The target, a HigA2-like helix-turn-helix domain-containing protein from Nocardia: MAARAPLDKDERALRLQLMEAIDNERAQRCLNITEAAGLLGVRRPEYSYLVNQHVDRLSLSKLLSWARTMGVNYKLSLEISSPPQ

The starting binder, a nanobody (VHH) numbered sequentially along its chain: QVQLVESGGGSAQPGGSLRLSCAVSGSSSTRNITGWFRQAPGKQRELVARIINRTGITNYADSVKGRFTISRDNGWNTVYLQSNSLKPEDSAVYYCNVLGLGLPTGRLEDYWGQGTQVTVSS

The predicted pose of the binder on its target:
């Protein structure tokens, strides 16, 4: 049975951005899925969640770690603003 | 620091064989992949073969499958490319490459050899 609430829209978007960036780094190095999983220290099926866009299967913290390992350059910031009106 | 020394390049007749060697020295993590790339004049550098250090799983370009074999010594830090049934289109500079997890950075790092020329007469 699924978890309580759906993934927050902002977190979902961030996960998808990281997943795409990580896989672009894999493709740039001409790595196949087995090779990428090995370098990240994970099983091949876990990396396949990224390729198949199973966004609910890969946590944000894991994706940030993978992105750092793969050499994705990112800046993460939070801007807190007042609600409109 | 990882250091790569390539050898075994040279000239061959079509149908001949060459064995390329890449001696890898220095500290590296156990999560690494060693491979061979090649670049012919006017072409992009392309993957030829790779071997995953921990598992021994290999990956070959379609153009060399059945003709080339990548292998490692039993932990003695040398990777080989046995290149059989050579064709003129195999002529290129062959580069050894190590891609592995760098310590303490935790990031993937690339190391490249200087390249060794392989020339197969037409």
């Amino acid at each position: 049975m699924a978890a309580r609430a759906p993934l927050d829209k902002d977190e979902r978007a961030l996960r998808l951005q990281l997943m795409e960036a990580i896989d672009n780094e894999r493709a740039q190095r001409c790595l196949n899925i087995t090779e990428a999983a090995g370098l990240l220290g994970v099983r091949r099926p876990e990396y396949s969640y990224l390729v198949n866009q199973h966004v609910d299967r890969l946590s944000l913290s894991k994706l940030l770690s993978w992105a750092r390992t793969m050499g994705v350059n990112y800046k993460l910031s939070l801007e807190i603003s007042s609600p409109p009106q | 620091q990882v250091q790569l020394v390539e050898s075994g390049g040279g000239s061959a007749q079509p149908g001949g064989s060459l064995r390329l060697s890449c001696a890898v020295s220095g500290s590296s993590s156990t999560r690494n992949i060693t491979g061979w790339f090649r670049q012919a004049p006017g072409k992009q550098r392309e993957l030829v073969a790779r071997i995953i250090n921990r598992t021994g799983i290999t990956n070959y370009a379609d153009s060399v499958k059945g003709r080339f074999t990548i292998s490692r010594d039993n932990g003695w830090n040398t990777v080989y490319l046995q290149s059989n049934s050579l064709k003129p289109e195999d002529s290129a500079v062959y580069y050894c490459n190590v891609l592995g997890l760098g310590l303490p950075t935790g990031r993937l790092e690339d190391y490249w050899g200087q390249g060794t020329q392989v020339t197969v007469s037409s």

The site combined the target's helical R29, E35, L39, R68, T69 and M70 with loop residues including C30, L31 and N32. The binder's CDR1 lay against the region around L39, CDR2 faced the stretch from R29 to E35, and CDR3 reached across to R68, T69 and M70. All structures and binding effects described here were computed, and would take experiments to confirm.

The first mutant changed L to I at position 101 in CDR3, where the leucine had grazed the target's T69. Predicted affinity stayed about the same, and the mutation was not kept. The isoleucine packed on the target's L39, while the binder's L108 traded target T69 for R29, apparently an even exchange.

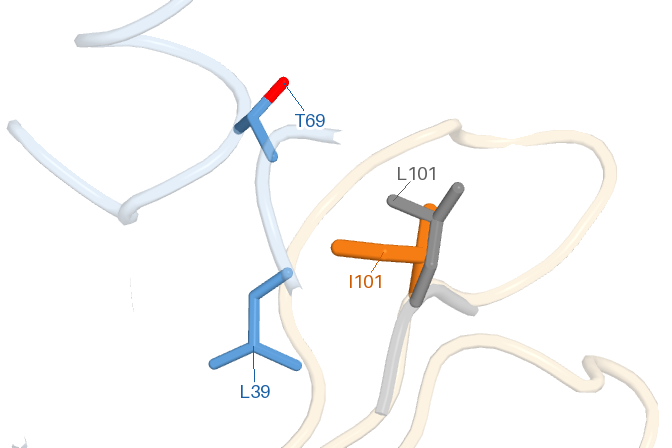
L to I at position 101 near target L39 and T69, with the old side chain gray, the new one orange and target residues blue. In every panel, a dashed line is a polar contact in that particular model; some don't hold up in repeat predictions, and the text doesn't count them.

The next mutation was L to E at position 99, a CDR3 leucine that had packed on the target's R29, L31 and L39. Against the running best, still the starting design, it was predicted to leave a far poorer binder. No reliable pose emerged. Placing a charge against two leucines probably cost more than any attraction to R29 could repay.

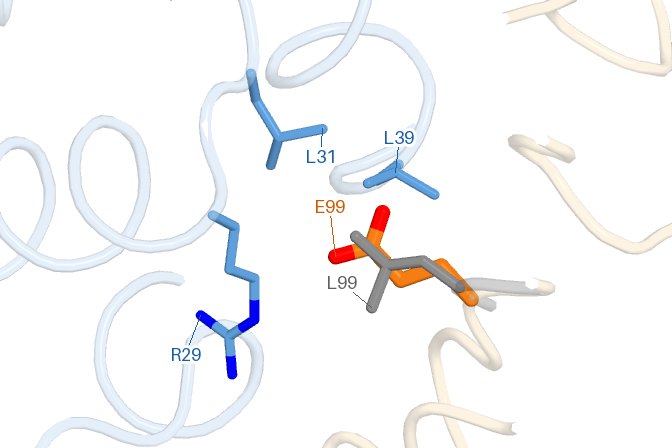
L to E at position 99, overlaid on the earlier pose, with target R29, L31 and L39.

In CDR1, R to P at position 31 replaced an arginine that had hydrogen-bonded to the target's backbone at L39 and L40 and packed on G41. The mutant behaved as a weaker binder in the prediction, and could not be placed with confidence. Proline restricts the backbone and may have distorted the loop.

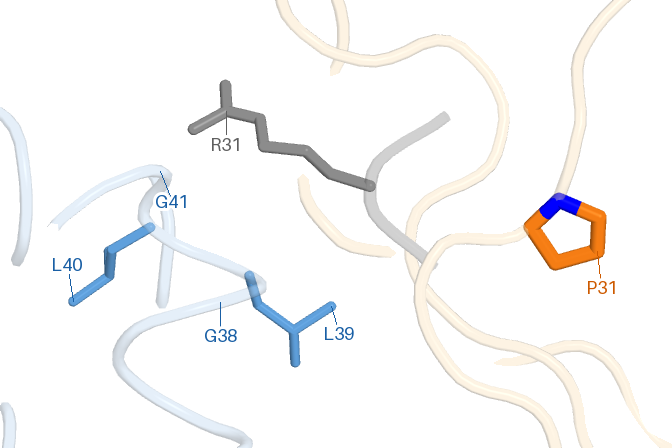
R to P at position 31, overlaid on the earlier pose, with target G38 through G41.

The same arginine was changed again, R to E at position 31, together with I to V at position 57, a CDR2 residue that had brushed the target's T34. Following these mutations, modelled binding was essentially unaltered, and neither was kept. E31 only grazed the target's G38 and L39, and V57 made no steady contact. The arginine's hydrogen bonds thus seemed dispensable, favoring loop shape as the explanation for the proline result.

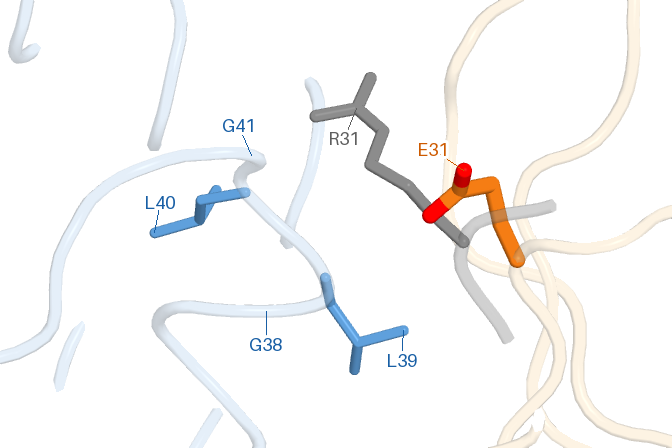
R to E at position 31, with target G38 through G41.

L to Q at position 99 put a neutral amide in place of the leucine lying against target R29, L31 and L39. Binding was expected to be poorer. The pose was uncertain, but a loss smaller than with glutamate suggested that this patch disliked polarity, and charge even more.

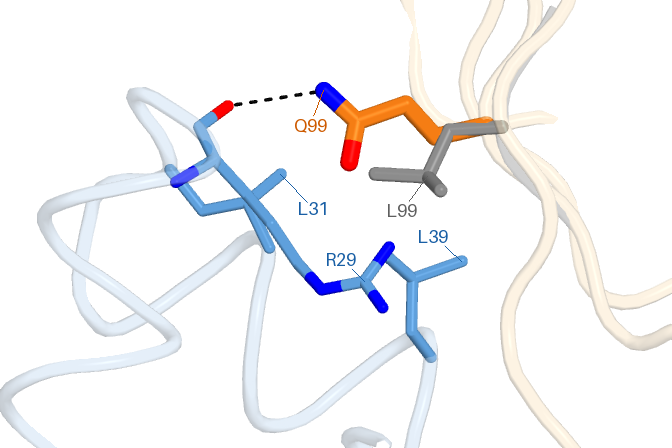
L to Q at position 99, with target R29, L31 and L39.

D to Y at position 110 changed a CDR3 aspartate that had only lightly touched the target's R29. Predicted affinity went down, and no dependable pose was found. So faint a contact explained little, though the negative charge may have helped near the arginine.

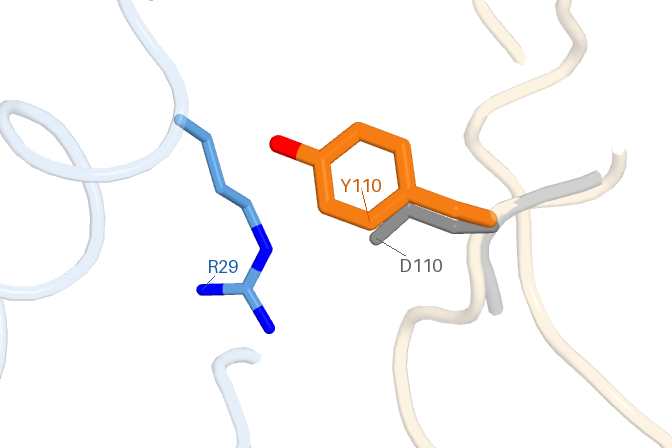
D to Y at position 110, with target R29.

Another mutant paired R to L at position 31, the arginine beside target L39 to G41, with R to Y at position 50. In CDR2, R50 had formed a salt bridge with the target's E35, hydrogen-bonded to the backbone of R29 and C30, and packed on L31. The pair was predicted to leave a much poorer binder than the running best, with no settled pose. Position 50 was the likelier cause, since tyrosine cannot reproduce that charged network, but the two mutations were not separated.

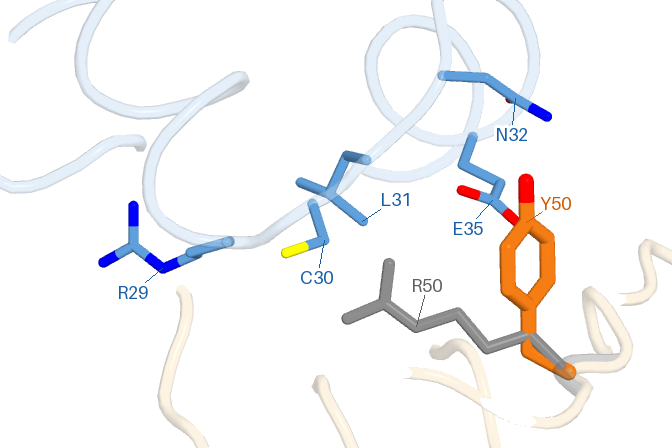
R to Y at position 50, overlaid on the earlier pose, with target R29 through N32 and E35.

N to K at position 32 in CDR1 came with P to R at position 104 in CDR3. The asparagine had skimmed the target's L39, and the proline had made no steady contact. This mutant behaved as an improved binder in the computation and became the running best, carrying both mutations forward. Neither new side chain held a steady contact. Elsewhere, binder R31 gained packing on target L39 and binder R50 on E35, while binder L108 shifted from T69 and M70 to R29. The effect may have been indirect, through loop shape or charge, and could not be assigned to either mutation.

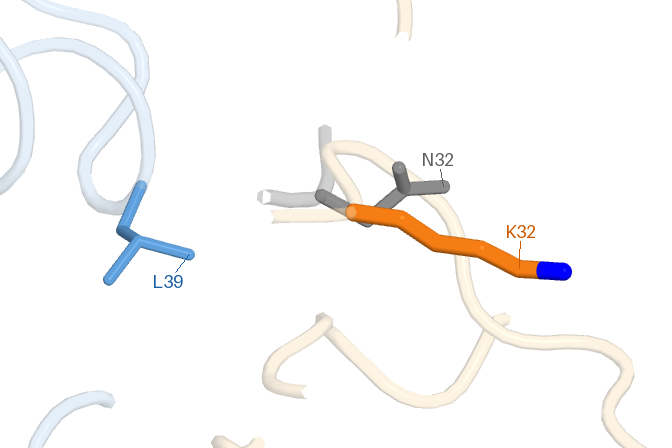
N to K at position 32, with target L39.

On this background, L to P at position 101 replaced a leucine that now packed on the target's T69. Following the mutation, predicted binding was about the same, and the running best stood. The proline just reached the target's L39, while binder L108 recovered T69 and M70, perhaps compensating.

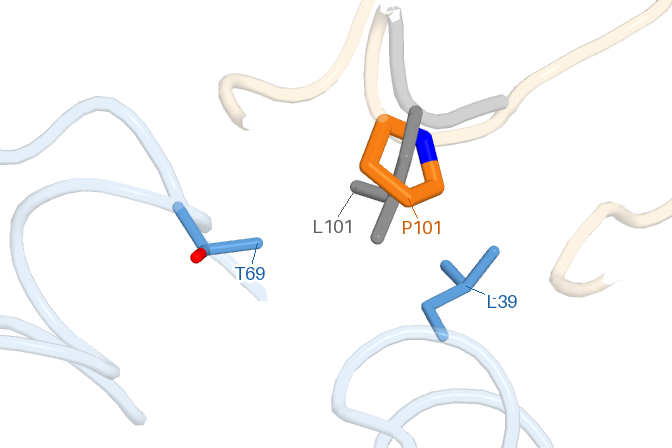
L to P at position 101, with target L39 and T69.

R to E at position 50 reversed the charge of the residue that bridged to target E35 and bonded to the backbone of R29 and C30. Binding was expected to be far poorer. No credible pose remained. Glutamate would face a like charge and could not donate hydrogen bonds to backbone carbonyls, and this single mutation pointed directly to the importance of R50.

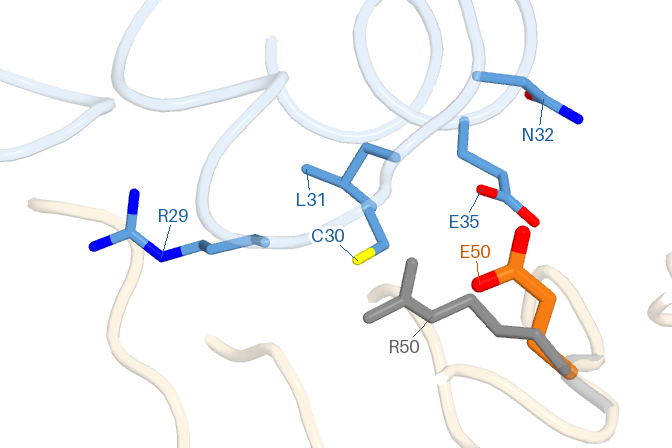
R to E at position 50, overlaid on the earlier pose, with target R29 through N32 and E35.

R to K at position 31 was combined with L to R at position 99. The old arginine had packed on target L39 and bonded to its backbone, and the leucine had packed on target R29 and L31. Predicted affinity fell sharply, leaving no trustworthy pose. Position 99 was the more plausible culprit, as it brought a positive charge to a greasy patch beside R29, although the lysine was not tested alone.

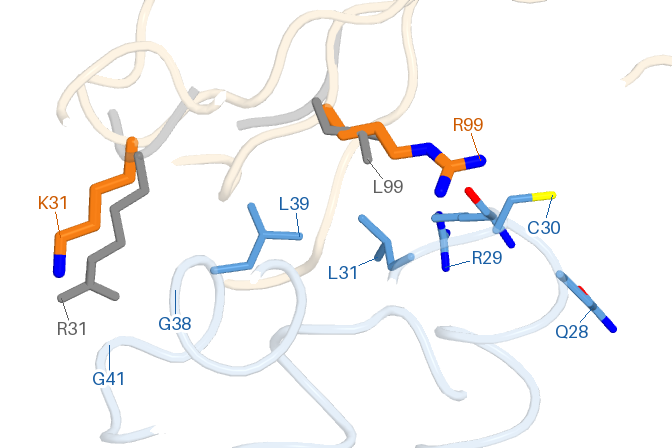
R to K at position 31 and L to R at position 99, overlaid on the earlier pose, with target Q28 through L31, G38, L39 and G41.

R to W at position 50, the partner of target E35, came with G to S at position 106, a CDR3 glycine whose backbone had hydrogen-bonded to target T69. Against the running best, they were predicted to leave a far weaker binder, which could not be confidently positioned. Losing the arginine's polar network could have been enough, so the effect of the serine remained unknown.

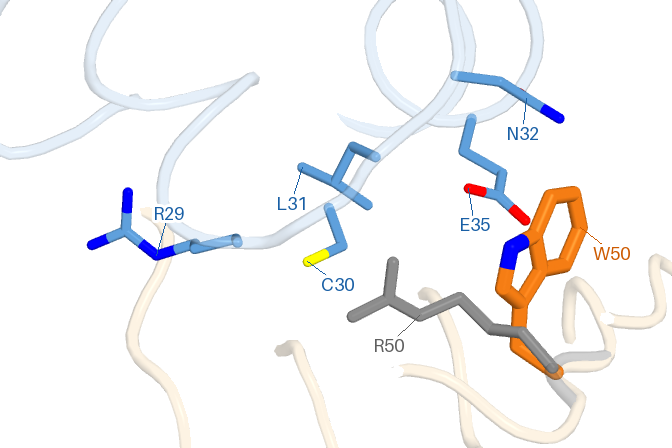
R to W at position 50, overlaid on the earlier pose, with target R29 through N32 and E35.

L to W at position 108 enlarged a CDR3 residue that had packed on the target's R29 and L39 and shared a backbone hydrogen bond with T69. The mutant behaved as a severely compromised binder in the model. Its pose was unresolved, but the indole was probably too bulky for the space between those residues.

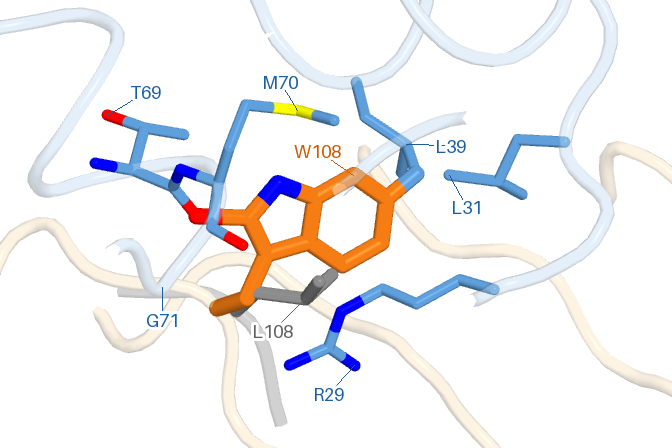
L to W at position 108, with target R29, L31, L39 and T69 through G71.

L to F at position 99, against target R29 and L31, was joined by R to P at position 107, a CDR3 arginine that had sat near the like charge of target R68. Following these mutations, computed binding was greatly reduced and no firm pose appeared. The ring may have crowded the patch, or the proline may have bent the backbone next to binder L108.

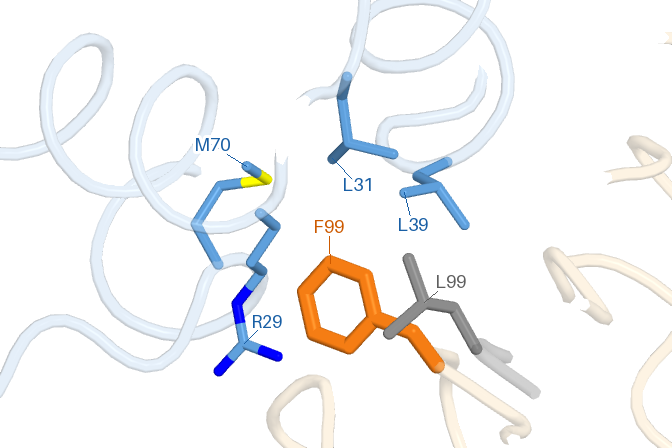
L to F at position 99, with target R29, L31, L39 and M70.

R to Y at position 107 removed the positive charge near target R68 with a single mutation. Binding was expected to be poorer. The tyrosine packed on R68, and binder R31 lost its hydrogen bond to the backbone of target L39. Relieving the apparent repulsion brought no benefit, and the contacts did not clearly show why.

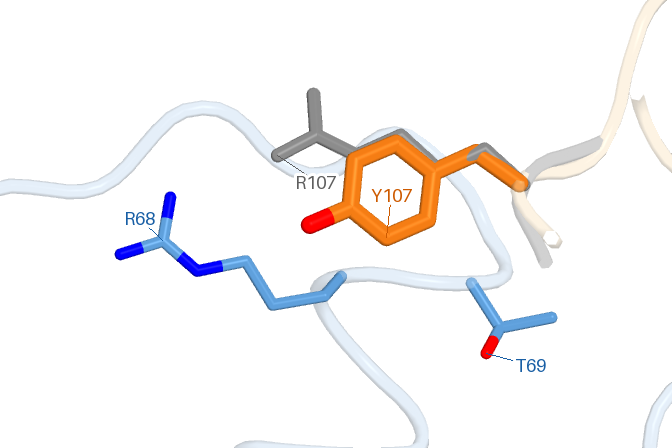
R to Y at position 107, with target R68 and T69.

The following mutant carried R to W at position 107, beside target R68, and L to W at position 108, which had rested on target R29 and L39. Predicted affinity dropped steeply, without a convincing pose. W108 alone had already produced a large loss, so little could be inferred about W107.

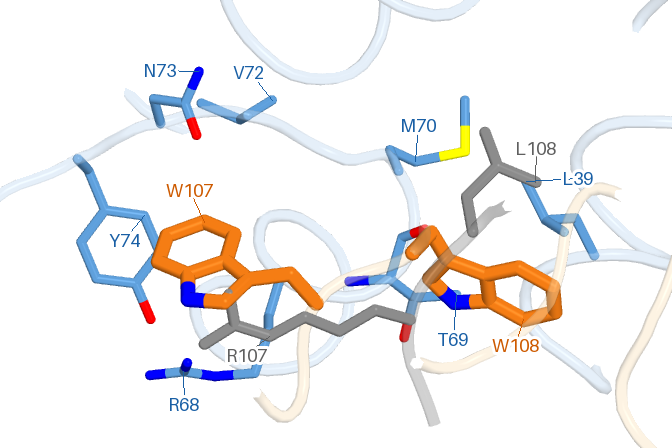
R to W at position 107 and L to W at position 108, with target L39, R68 through M70 and V72 through Y74.

L to I at position 101, on target T69, was paired with L to K at position 108, on target R29 and L39. The combination was predicted to leave a poorer binder than the running best. I101 packed on L39 and T69. K108 kept the backbone bond to T69, packed on M70 and bonded to its backbone, but lost L39 and brought its charge close to R29. Since I101 had been neutral in the starting design, the lysine was the likely cause.

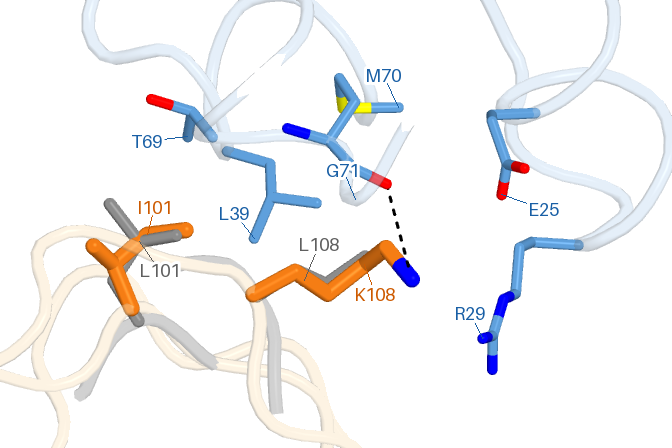
L to K at position 108 and L to I at position 101, with target E25, R29, L39 and T69 through G71.

N to T at position 59 in CDR2 accompanied R to T at position 107. The asparagine had lightly touched the target's N32 and E35, and the arginine had lain near its R68. The mutant behaved as a much weaker binder in the prediction. Yet T59 hydrogen-bonded to both N32 and E35, and T107 packed on R68, while binder R31 lost its bond to target L39. These contacts did not account for so large a drop.

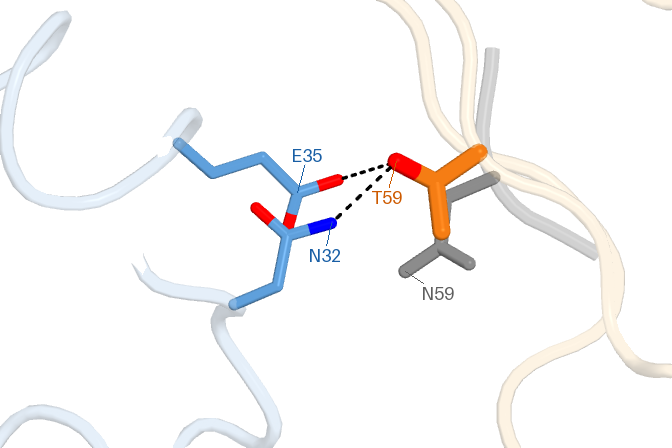
N to T at position 59, with target N32 and E35.

L to I at position 99 moved the branch point of the side chain that had packed on target R29 and L31. Following this mutation, predicted binding was enhanced, and the mutant became the running best. I99 packed on R29 and L39, and binder L108 regained T69 and M70, although binder R31 lost its hold on L39. Isoleucine preserved size and hydrophobicity, and its shape may have let the CDR3 residues settle together more snugly.

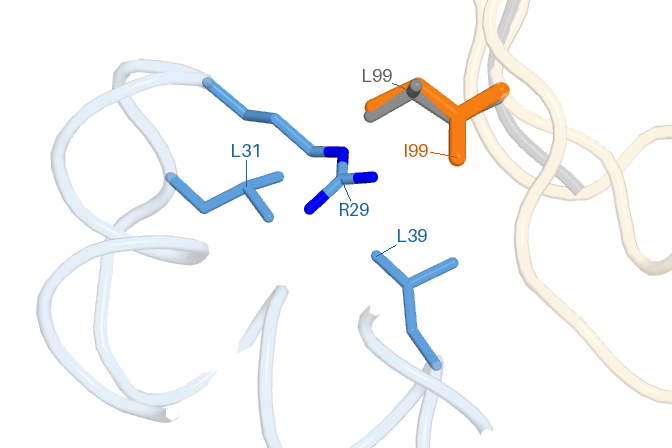
L to I at position 99, with target R29, L31 and L39.

That mutant was the best design overall: QVQLVESGGGSAQPGGSLRLSCAVSGSSSTRKITGWFRQAPGKQRELVARIINRTGITNYADSVKGRFTISRDNGWNTVYLQSNSLKPEDSAVYYCNVIGLGLRTGRLEDYWGQGTQVTVSS

It carried N to K at position 32, L to I at position 99 and P to R at position 104, and was predicted to bind far better than the start, with moderate confidence in the interface. In its model, binder K32 packed on target L39, framework F37 on target C30, and binder D110 formed a salt bridge with target R29.

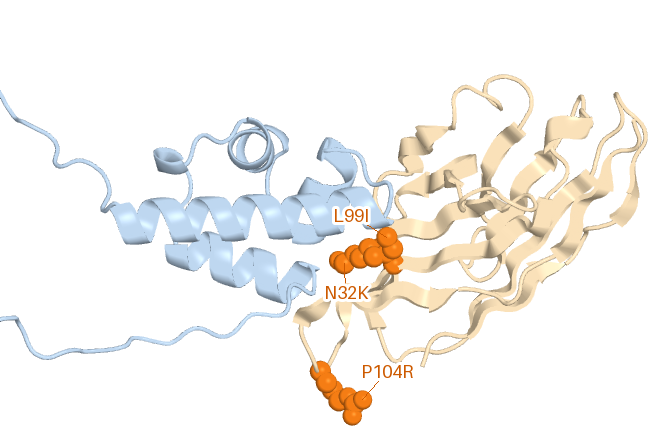
The final complex, with the target pale blue, the binder pale orange and the side chains that differ from the start as orange spheres.

The predictions favored a binder that met the target's E35 and the backbone of R29 and C30 with arginine at position 50, and covered the surface around R29, L39, T69 and M70 with medium-sized aliphatic side chains, isoleucine at 99 and leucine at 108. Binder I33 and I52 added packing around E35 but were never varied. The predictions also favored keeping D110 near target R29 and, despite the like charge, R107 beside target R68, along with K32 and R104 as a pair. Positions 101 and 31 were more forgiving, apart from proline at 31. They argued against polar or charged residues at 99, tryptophan and probably lysine at 108, and giving up the arginine at 50.